The binder covered a mixed surface on a chalcone isomerase domain-containing protein: strands and a loop rich in aromatic residues, beside helices bearing both hydrophobic and acidic side chains. It was a nanobody (VHH), numbered here sequentially along its chain, as is the target. All structures and binding outcomes were computed, and none was measured in an assay.

Target sequence: MIASRWLWLVLLLSGSAFADWREALPDSRVVGSGDFSVFGFRIYSARLWSPAKPFVADAPMALELTYHRDIDREDLVDASIDEIQRISGSAVSDQQLSVWRQQMQQSFVDVQPGMKITGVYLPGREARFYVGPKLQHVVQDSEFAKAFFSIWLDPKTRNPDLREQLLGK

Starting binder: QLQLVESGGGLVQAGGSMRLSCAASGFRRLTAVGWHRQAPGKQRELVAKILGDTTEYDDSVKGRFTISRDNTKNTVYLQMNSLKVEDTAVYYCAAGGSFLSDDDKYWGQGTQVTVSS

Structure prediction before any mutation:
């Protein structure tokens, strides 16, 4: 009689649990995380990832947002434009903002509770946007990439507590 | 210039109803709006708030007050039913924040609601 050796099957949930954004930023670790709310309404949870050790302001990074409510794409675009314009001021022309609006309209989708949008910052190069694991759009504009992530990370952010949480402080 | 204007206050009998309006101008889009009230000698307190289709109420007004919005008029309403003398206060609307920032709130001048017994 052949004795069958049943190896302990470790249930490797080897589904596609890898986010595609990690292909651009291998060896990323969590820098910090926090929640964003308006009037006490939860909007999203945020997690900042980077391969940099230690994290520095212009490092490669991924900002992973998990939404907790329905938000239309145009509302996400409008909010982003308003914050970029406020932080950047006259350093960004109306023509640039028009181009950046069109890029964000291609980068974002309508979100529902539990959906993720992840922005990847590649300094001096581009921003990449993922909806869940899927690459949605690449914005090949280094000035846009810097301006977009300034929404959360610039000292002039209107979310200073979230900024500190994302920075692991 | 950003501006909020409350209207609809006045004198009402206990058990009666009243509807307050908060008209917003200069805002590109209202994200979150709250109604607050301040009774004589008390601190200003949140009464109701709205974001999109989601509403929340203070326990003291649940089932009696309804907050709603009309995006075509950029206006938020507070329908107040079954009014009590304890609801007597100056009512303020506040707006602020976006889907990316919880910034400074903008306040109206207030509208007086007086509930007589």
């Amino acid at each position: 009689m052949i004795a069958s050796r049943w190896l302990w099957l470790v249930l490797l949930l080897s589904g596609s649990a890898f986010a595609d954004w990690r292909e651009a930023l291998p060896d990323s670790r969590v820098v910090g995380s926090g929640d964003f709310s308006v009037f006490g309404f939860r909007i999203y949870s945020a997690r900042l990832w980077s391969p940099a050790k230690p994290f520095v302001a212009d490092a490669p990074m991924a900002l992973e947002l998990t939404y907790h409510r329905d938000i239309d794409r145009e509302d996400l675009v409008d909010a982003s434009i308003d914050e970029i314009q406020r932080i950047s001021g006259s350093a960004v022309s109306d023509q640039q903002l028009s181009v950046w609006r069109q890029q964000m309209q291609q980068s974002f989708v309508d979100v529902q509770p539990g959906m993720k949008i992840t922005g990847v910052y590649l300094p001096g190069r581009e921003a990449r946007f993922y909806v869940g694991p899927k690459l949605q759009h690449v914005v090949q504009d280094s000035e846009f990439a810097k301006a977009f992530f300034s929404i959360w990370l610039d000292p002039k952010t209107r979310n200073p507590d979230l900024r500190e949480q994302l920075l692991g402080k | 210039q950003l501006q909020l204007v409350e209207s609809g206050g006045g004198l009402v009998q206990a058990g009666g109803s009243m509807r307050l309006s908060c008209a917003a101008s200069g805002f590109r889009r209202l994200t979150a709006v709250g109604w607050h009230r301040q009774a004589p000698g008390k601190q200003r307190e949140l009464v109701a708030k709205i974001l999109g289709d989601t509403t929340e109420y203070d326990d003291s007004v649940k089932g009696r007050f309804t907050i709603s919005r009309d995006n075509t008029k950029n206006t938020v309403y507070l329908q107040m039913n079954s009014l009590k003398v304890e609801d007597t206060a100056v009512y303020y609307c506040a707006a602020g924040g976006s889907f990316l920032s919880d910034d400074d709130k903008y306040w109206g001048q207030g509208t007086q609601v007086t509930v007589s017994s």

In the starting model, the binder's CDR2 gathered around target F41, its CDR1 faced target D75 and D82, and its CDR3 stretched from target F39 to R158. Each variant was made from the incumbent, the best design up to that point, and compared with it.

## L100I in CDR3

The change L100I replaced a leucine that lay against target Y44, A79, S80, I151 and W152, with a backbone hydrogen bond to N159. By the model's reckoning, the variant was a far stronger binder, and it became the incumbent.

Isoleucine kept the contacts with target A79, I151 and W152, while its backbone now bonded to Y44. Branching nearer the backbone may have seated the loop better, although contacts also changed elsewhere: binder A32 reached target F41, and binder H36 reached target F39.

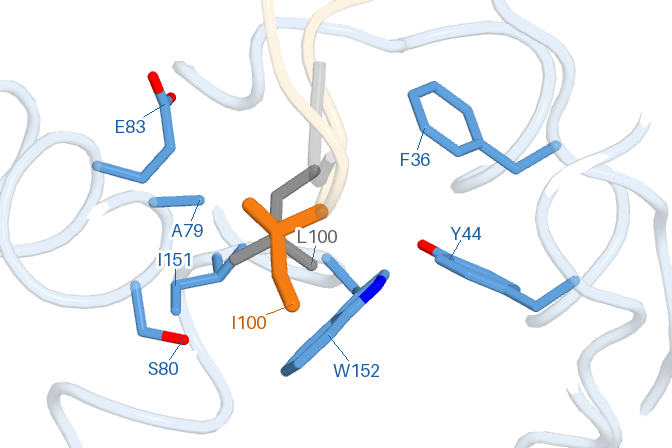
L100I, with the old side chain in gray, the new one in orange, and target F36, Y44, A79, S80, E83, I151 and W152 in blue. In every panel, a dashed line is a polar contact in that particular model; a bond that most other predictions lack is treated as absent in the text.

## S101P in CDR3

Binder S101 made a backbone hydrogen bond to target N159. With S101P, the modelled binder appeared to hold the target far less tightly.

Proline touched target R158 and N159 without that bond, and neighbouring binder I100 lost its bond to target Y44 and its contact with W152. Proline's ring restricts the backbone and probably distorted this stretch of the loop.

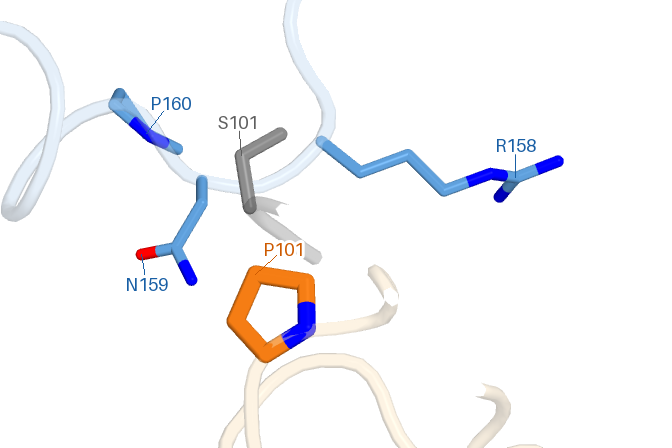
S101P beside target R158, N159 and P160, with the old binder laid onto the new pose.

## R28D in CDR1

Binder R28 touched target D78 and formed a salt bridge with D82, though it also lay near the target's positive R101. Relative to the incumbent, R28D made the predicted interaction much weaker.

Aspartate placed a negative charge close to target D82, most likely turning an attraction into a repulsion.

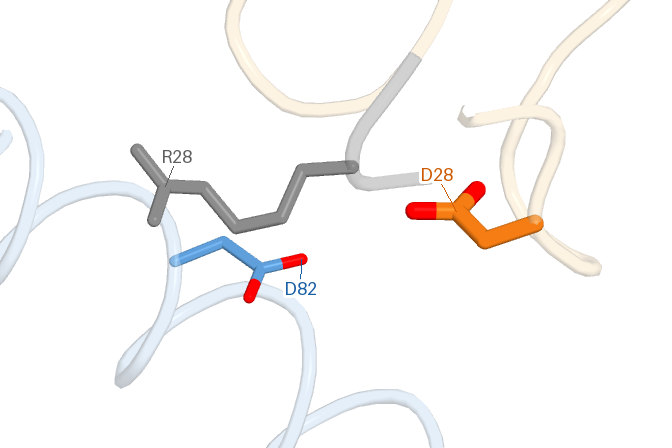
R28D and target D82, with the old binder superimposed on the new pose.

## G96R in CDR3

The change G96R gave a long, charged side chain to a position that only grazed target V38 and F39. The computed outcome for binding was a steep decline.

Arginine rested against both residues, but binder F99 lost contact with target I43. A charge beside nonpolar groups, or the loss of glycine's flexibility, may have outweighed the added packing.

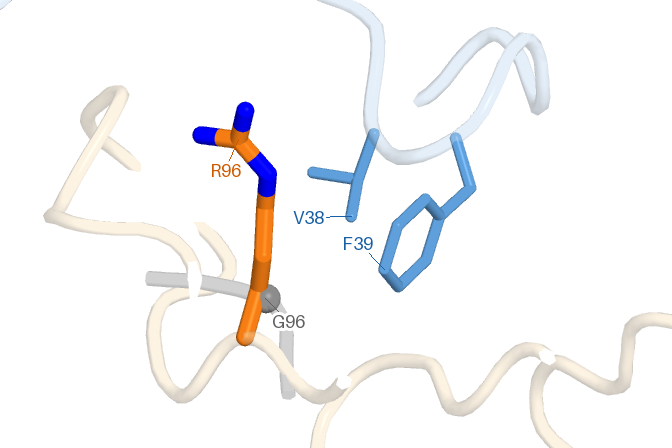
G96R beside target V38 and F39.

## S98V in CDR3

Binder S98 made only glancing contact with target F36, V38 and A79. Checked in silico, S98V looked like a downgrade in binding.

Valine met target I43, I71 and L76 and made a backbone hydrogen bond to Y44. However, the pose shifted, separating binder F99 from target I43 and binder A32 and T54 from target F41. The local gain seemed to come at the expense of existing contacts.

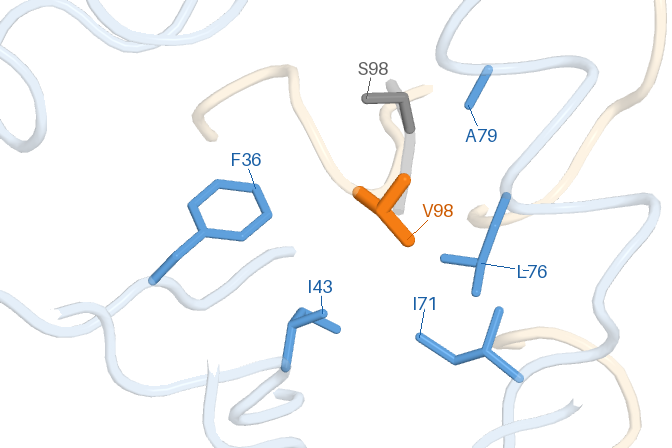
S98V among target F36, I43, I71, L76 and A79.

## R29P in CDR1

The change R29P removed an arginine that leaned on target D75. By the model's estimate, this variant was a far weaker binder than the incumbent.

Proline found no lasting contact with the target, and binder R28 drew away from target D78. Losing a positive charge near the acidic helix and constraining the loop could both have contributed.

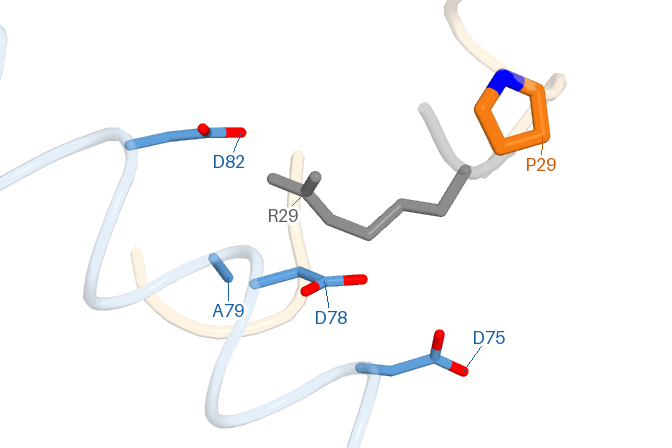
R29P with target D75, D78, A79 and D82.

## S98W in CDR3

The change S98W put a large aromatic group in place of the serine that brushed target F36, V38 and A79. With it, the binder was predicted to hold the target about as tightly, and the incumbent stayed.

Tryptophan covered target I43, I71, D75 and A79, while binder F99 moved from target I43 and I71 to A79 and S80. Like valine, it apparently took over surface that its neighbour already used, this time in a roughly even exchange.

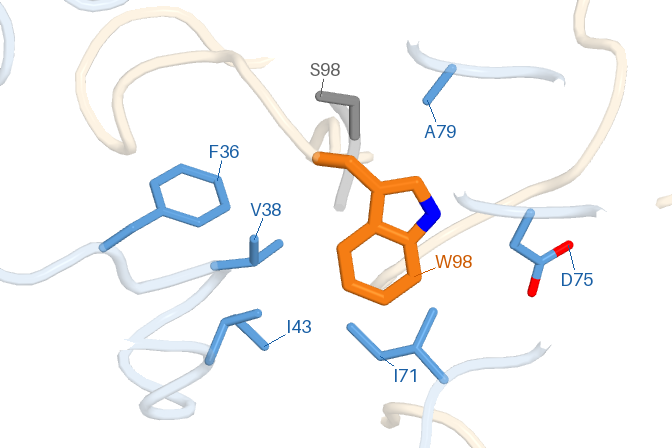
S98W among target F36, V38, I43, I71, D75 and A79.

## K105L in CDR3

Binder K105 rested on target F39. Relative to the incumbent, K105L made the computed interaction stronger, and the change was carried forward alongside L100I.

Leucine kept the contact, and binder framework residue L46 joined it on target F39. An uncharged, nonpolar side chain plausibly let a hydrophobic cluster close around the aromatic ring.

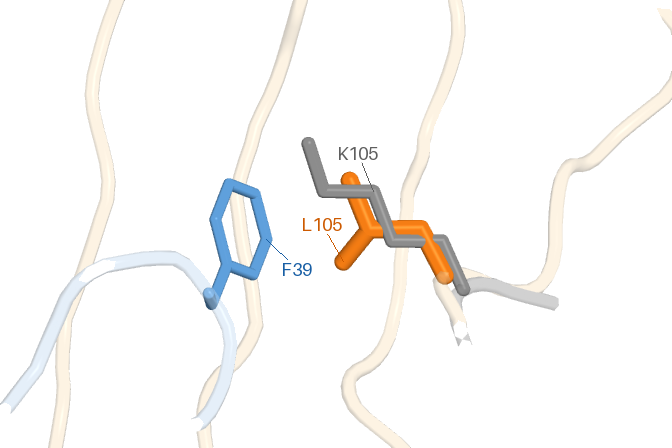
K105L beside target F39.

## A32F in CDR1

The change A32F enlarged an alanine that touched target F39 and F41. The predicted result was a large loss of binding.

Phenylalanine touched the same two rings, but binder L46 and K49 no longer packed against target F39, and binder T54 lost its hydrogen bond to target R69. The extra bulk probably crowded a space that a methyl group had filled adequately.

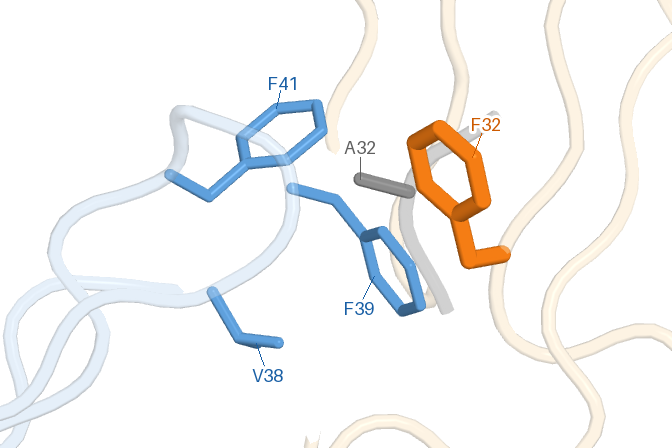
A32F with target V38, F39 and F41.

## F99W in CDR3

Binder F99 lay across target I43, I71 and D75. Assessed by computation, F99W looked like an upgrade in binding, and the incumbent became L100I+K105L+F99W.

Tryptophan had the same three partners, so the contacts alone did not explain the gain. Its broader ring may have covered the patch more fully.

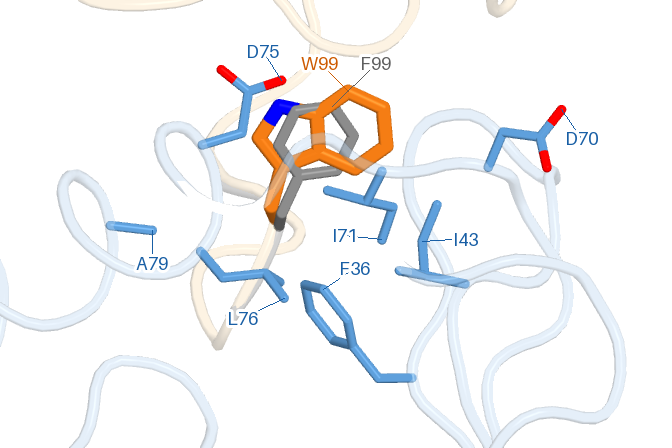
F99W among target F36, I43, D70, I71, D75, L76 and A79.

## L105H in CDR3

The change L105H replaced the leucine that now sat against target F39. As the model judged it, the variant was a much weaker binder than the incumbent.

Histidine still reached target F39, but binder H36 and L46 did not, and binder R28 lost a salt bridge to target D78. Taken with the lysine result, this suggested that the cluster preferred a nonpolar side chain here.

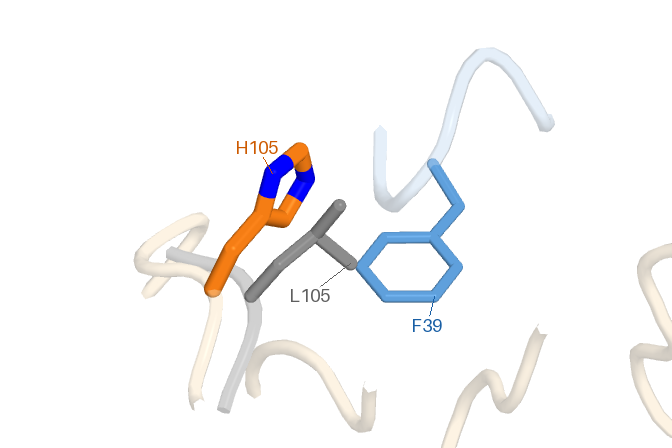
L105H beside target F39.

## L51S in CDR2

Binder L51 touched both F41 and R69 of the target. With L51S, the binder appeared in the model to grip far less tightly.

Serine retained only the contact with target F41, and farther away binder R28 lost its salt bridge to target D82. The small polar group presumably could not replace leucine's hydrophobic surface.

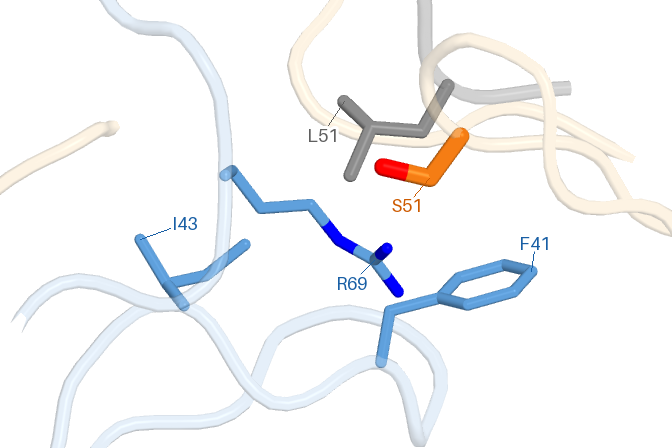
L51S with target F41, I43 and R69.

## W99D in CDR3

Binder W99 covered target I43, I71 and D75. Compared with the incumbent, W99D left the predicted interaction far weaker.

Aspartate packed only against target I71 and brought its charge near D75. Lost hydrophobic coverage and repulsion between the acids probably acted together.

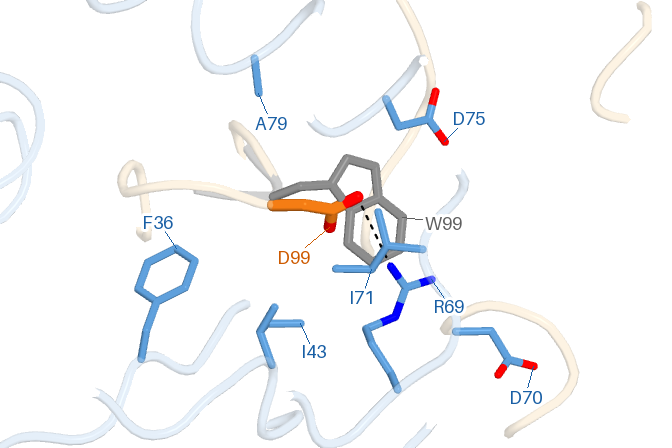
W99D among target F36, I43, R69, D70, I71, D75 and A79.

## R28K in CDR1

The change R28K replaced an arginine that by now formed salt bridges with both D78 and D82 of the target, still near target R101. The computed outcome for binding was essentially no change, and arginine was retained.

Lysine kept the bridge to target D82, gave up D78 and no longer lay close to R101. The contrast with aspartate suggested that positive charge mattered more than which residue supplied it.

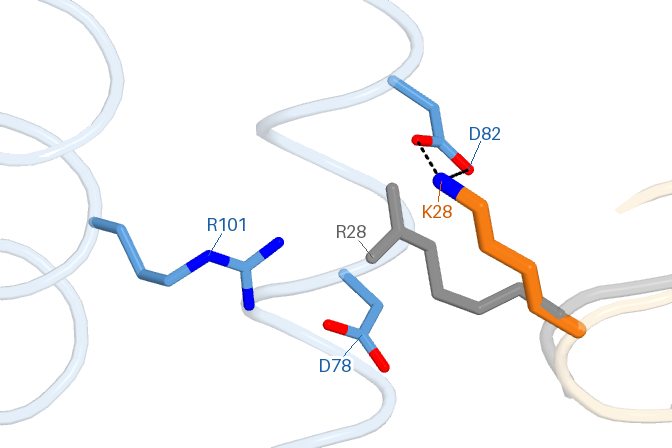
R28K with target D78, D82 and R101.

## T54N in CDR2

Binder T54 touched target F41 and hydrogen-bonded to R69. Examined in silico, T54N looked like a severe downgrade in binding.

Asparagine lay against target F41 and R69 and bonded to the backbone of D70. The pose shifted, however, and binder R28 lost its packing and salt bridge with target D78. The new bond may have required a poorer placement of the whole binder.

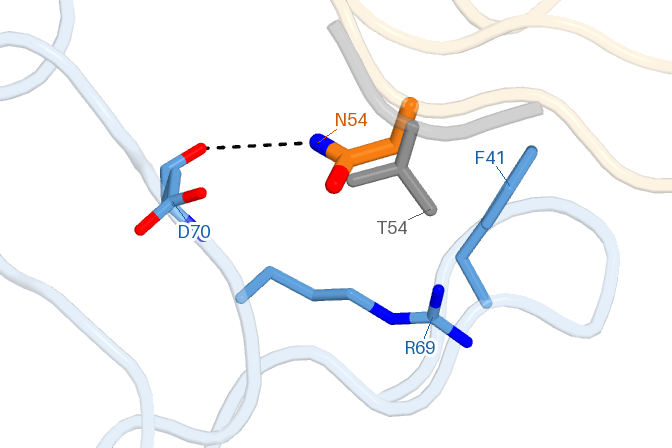
T54N with target F41, R69 and D70, the old binder overlaid on the new pose.

## The resulting interface

The best design overall was L100I+K105L+F99W. It was predicted to bind far better than the starting nanobody, and its interface was modelled with confidence.

Final binder: QLQLVESGGGLVQAGGSMRLSCAASGFRRLTAVGWHRQAPGKQRELVAKILGDTTEYDDSVKGRFTISRDNTKNTVYLQMNSLKVEDTAVYYCAAGGSWISDDDLYWGQGTQVTVSS

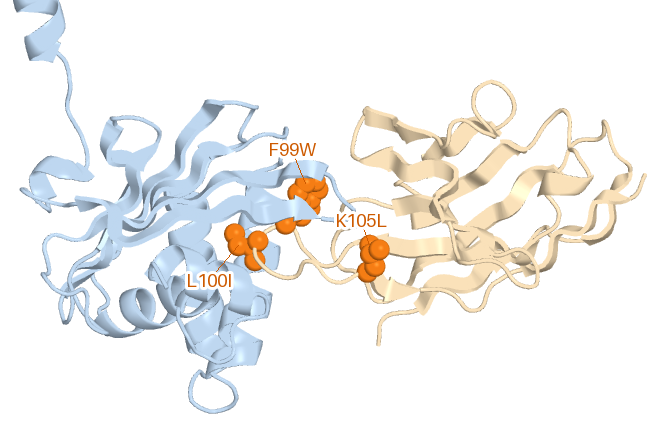
The whole final complex, with the target in pale blue, the binder in pale orange, and the side chains changed by L100I+K105L+F99W as orange spheres.

The predictions favored well-fitted hydrophobic side chains in the binder's CDR3: tryptophan at 99 over target I43 and I71, isoleucine at 100 against target A79, I151 and W152, and leucine at 105 on target F39. Around target F41, they favored keeping the binder's small A32, nonpolar L51 and hydrogen-bonding T54. Facing the acidic helix, they favored arginine or lysine at binder position 28, and arginine over proline at 29.

They disfavored aspartate at binder positions 28 and 99, proline at 101, histidine at 105, and the added bulk of phenylalanine at 32 or arginine at 96. Enlarging position 98 brought no predicted benefit, a reminder that a new contact had to be weighed against those it displaced.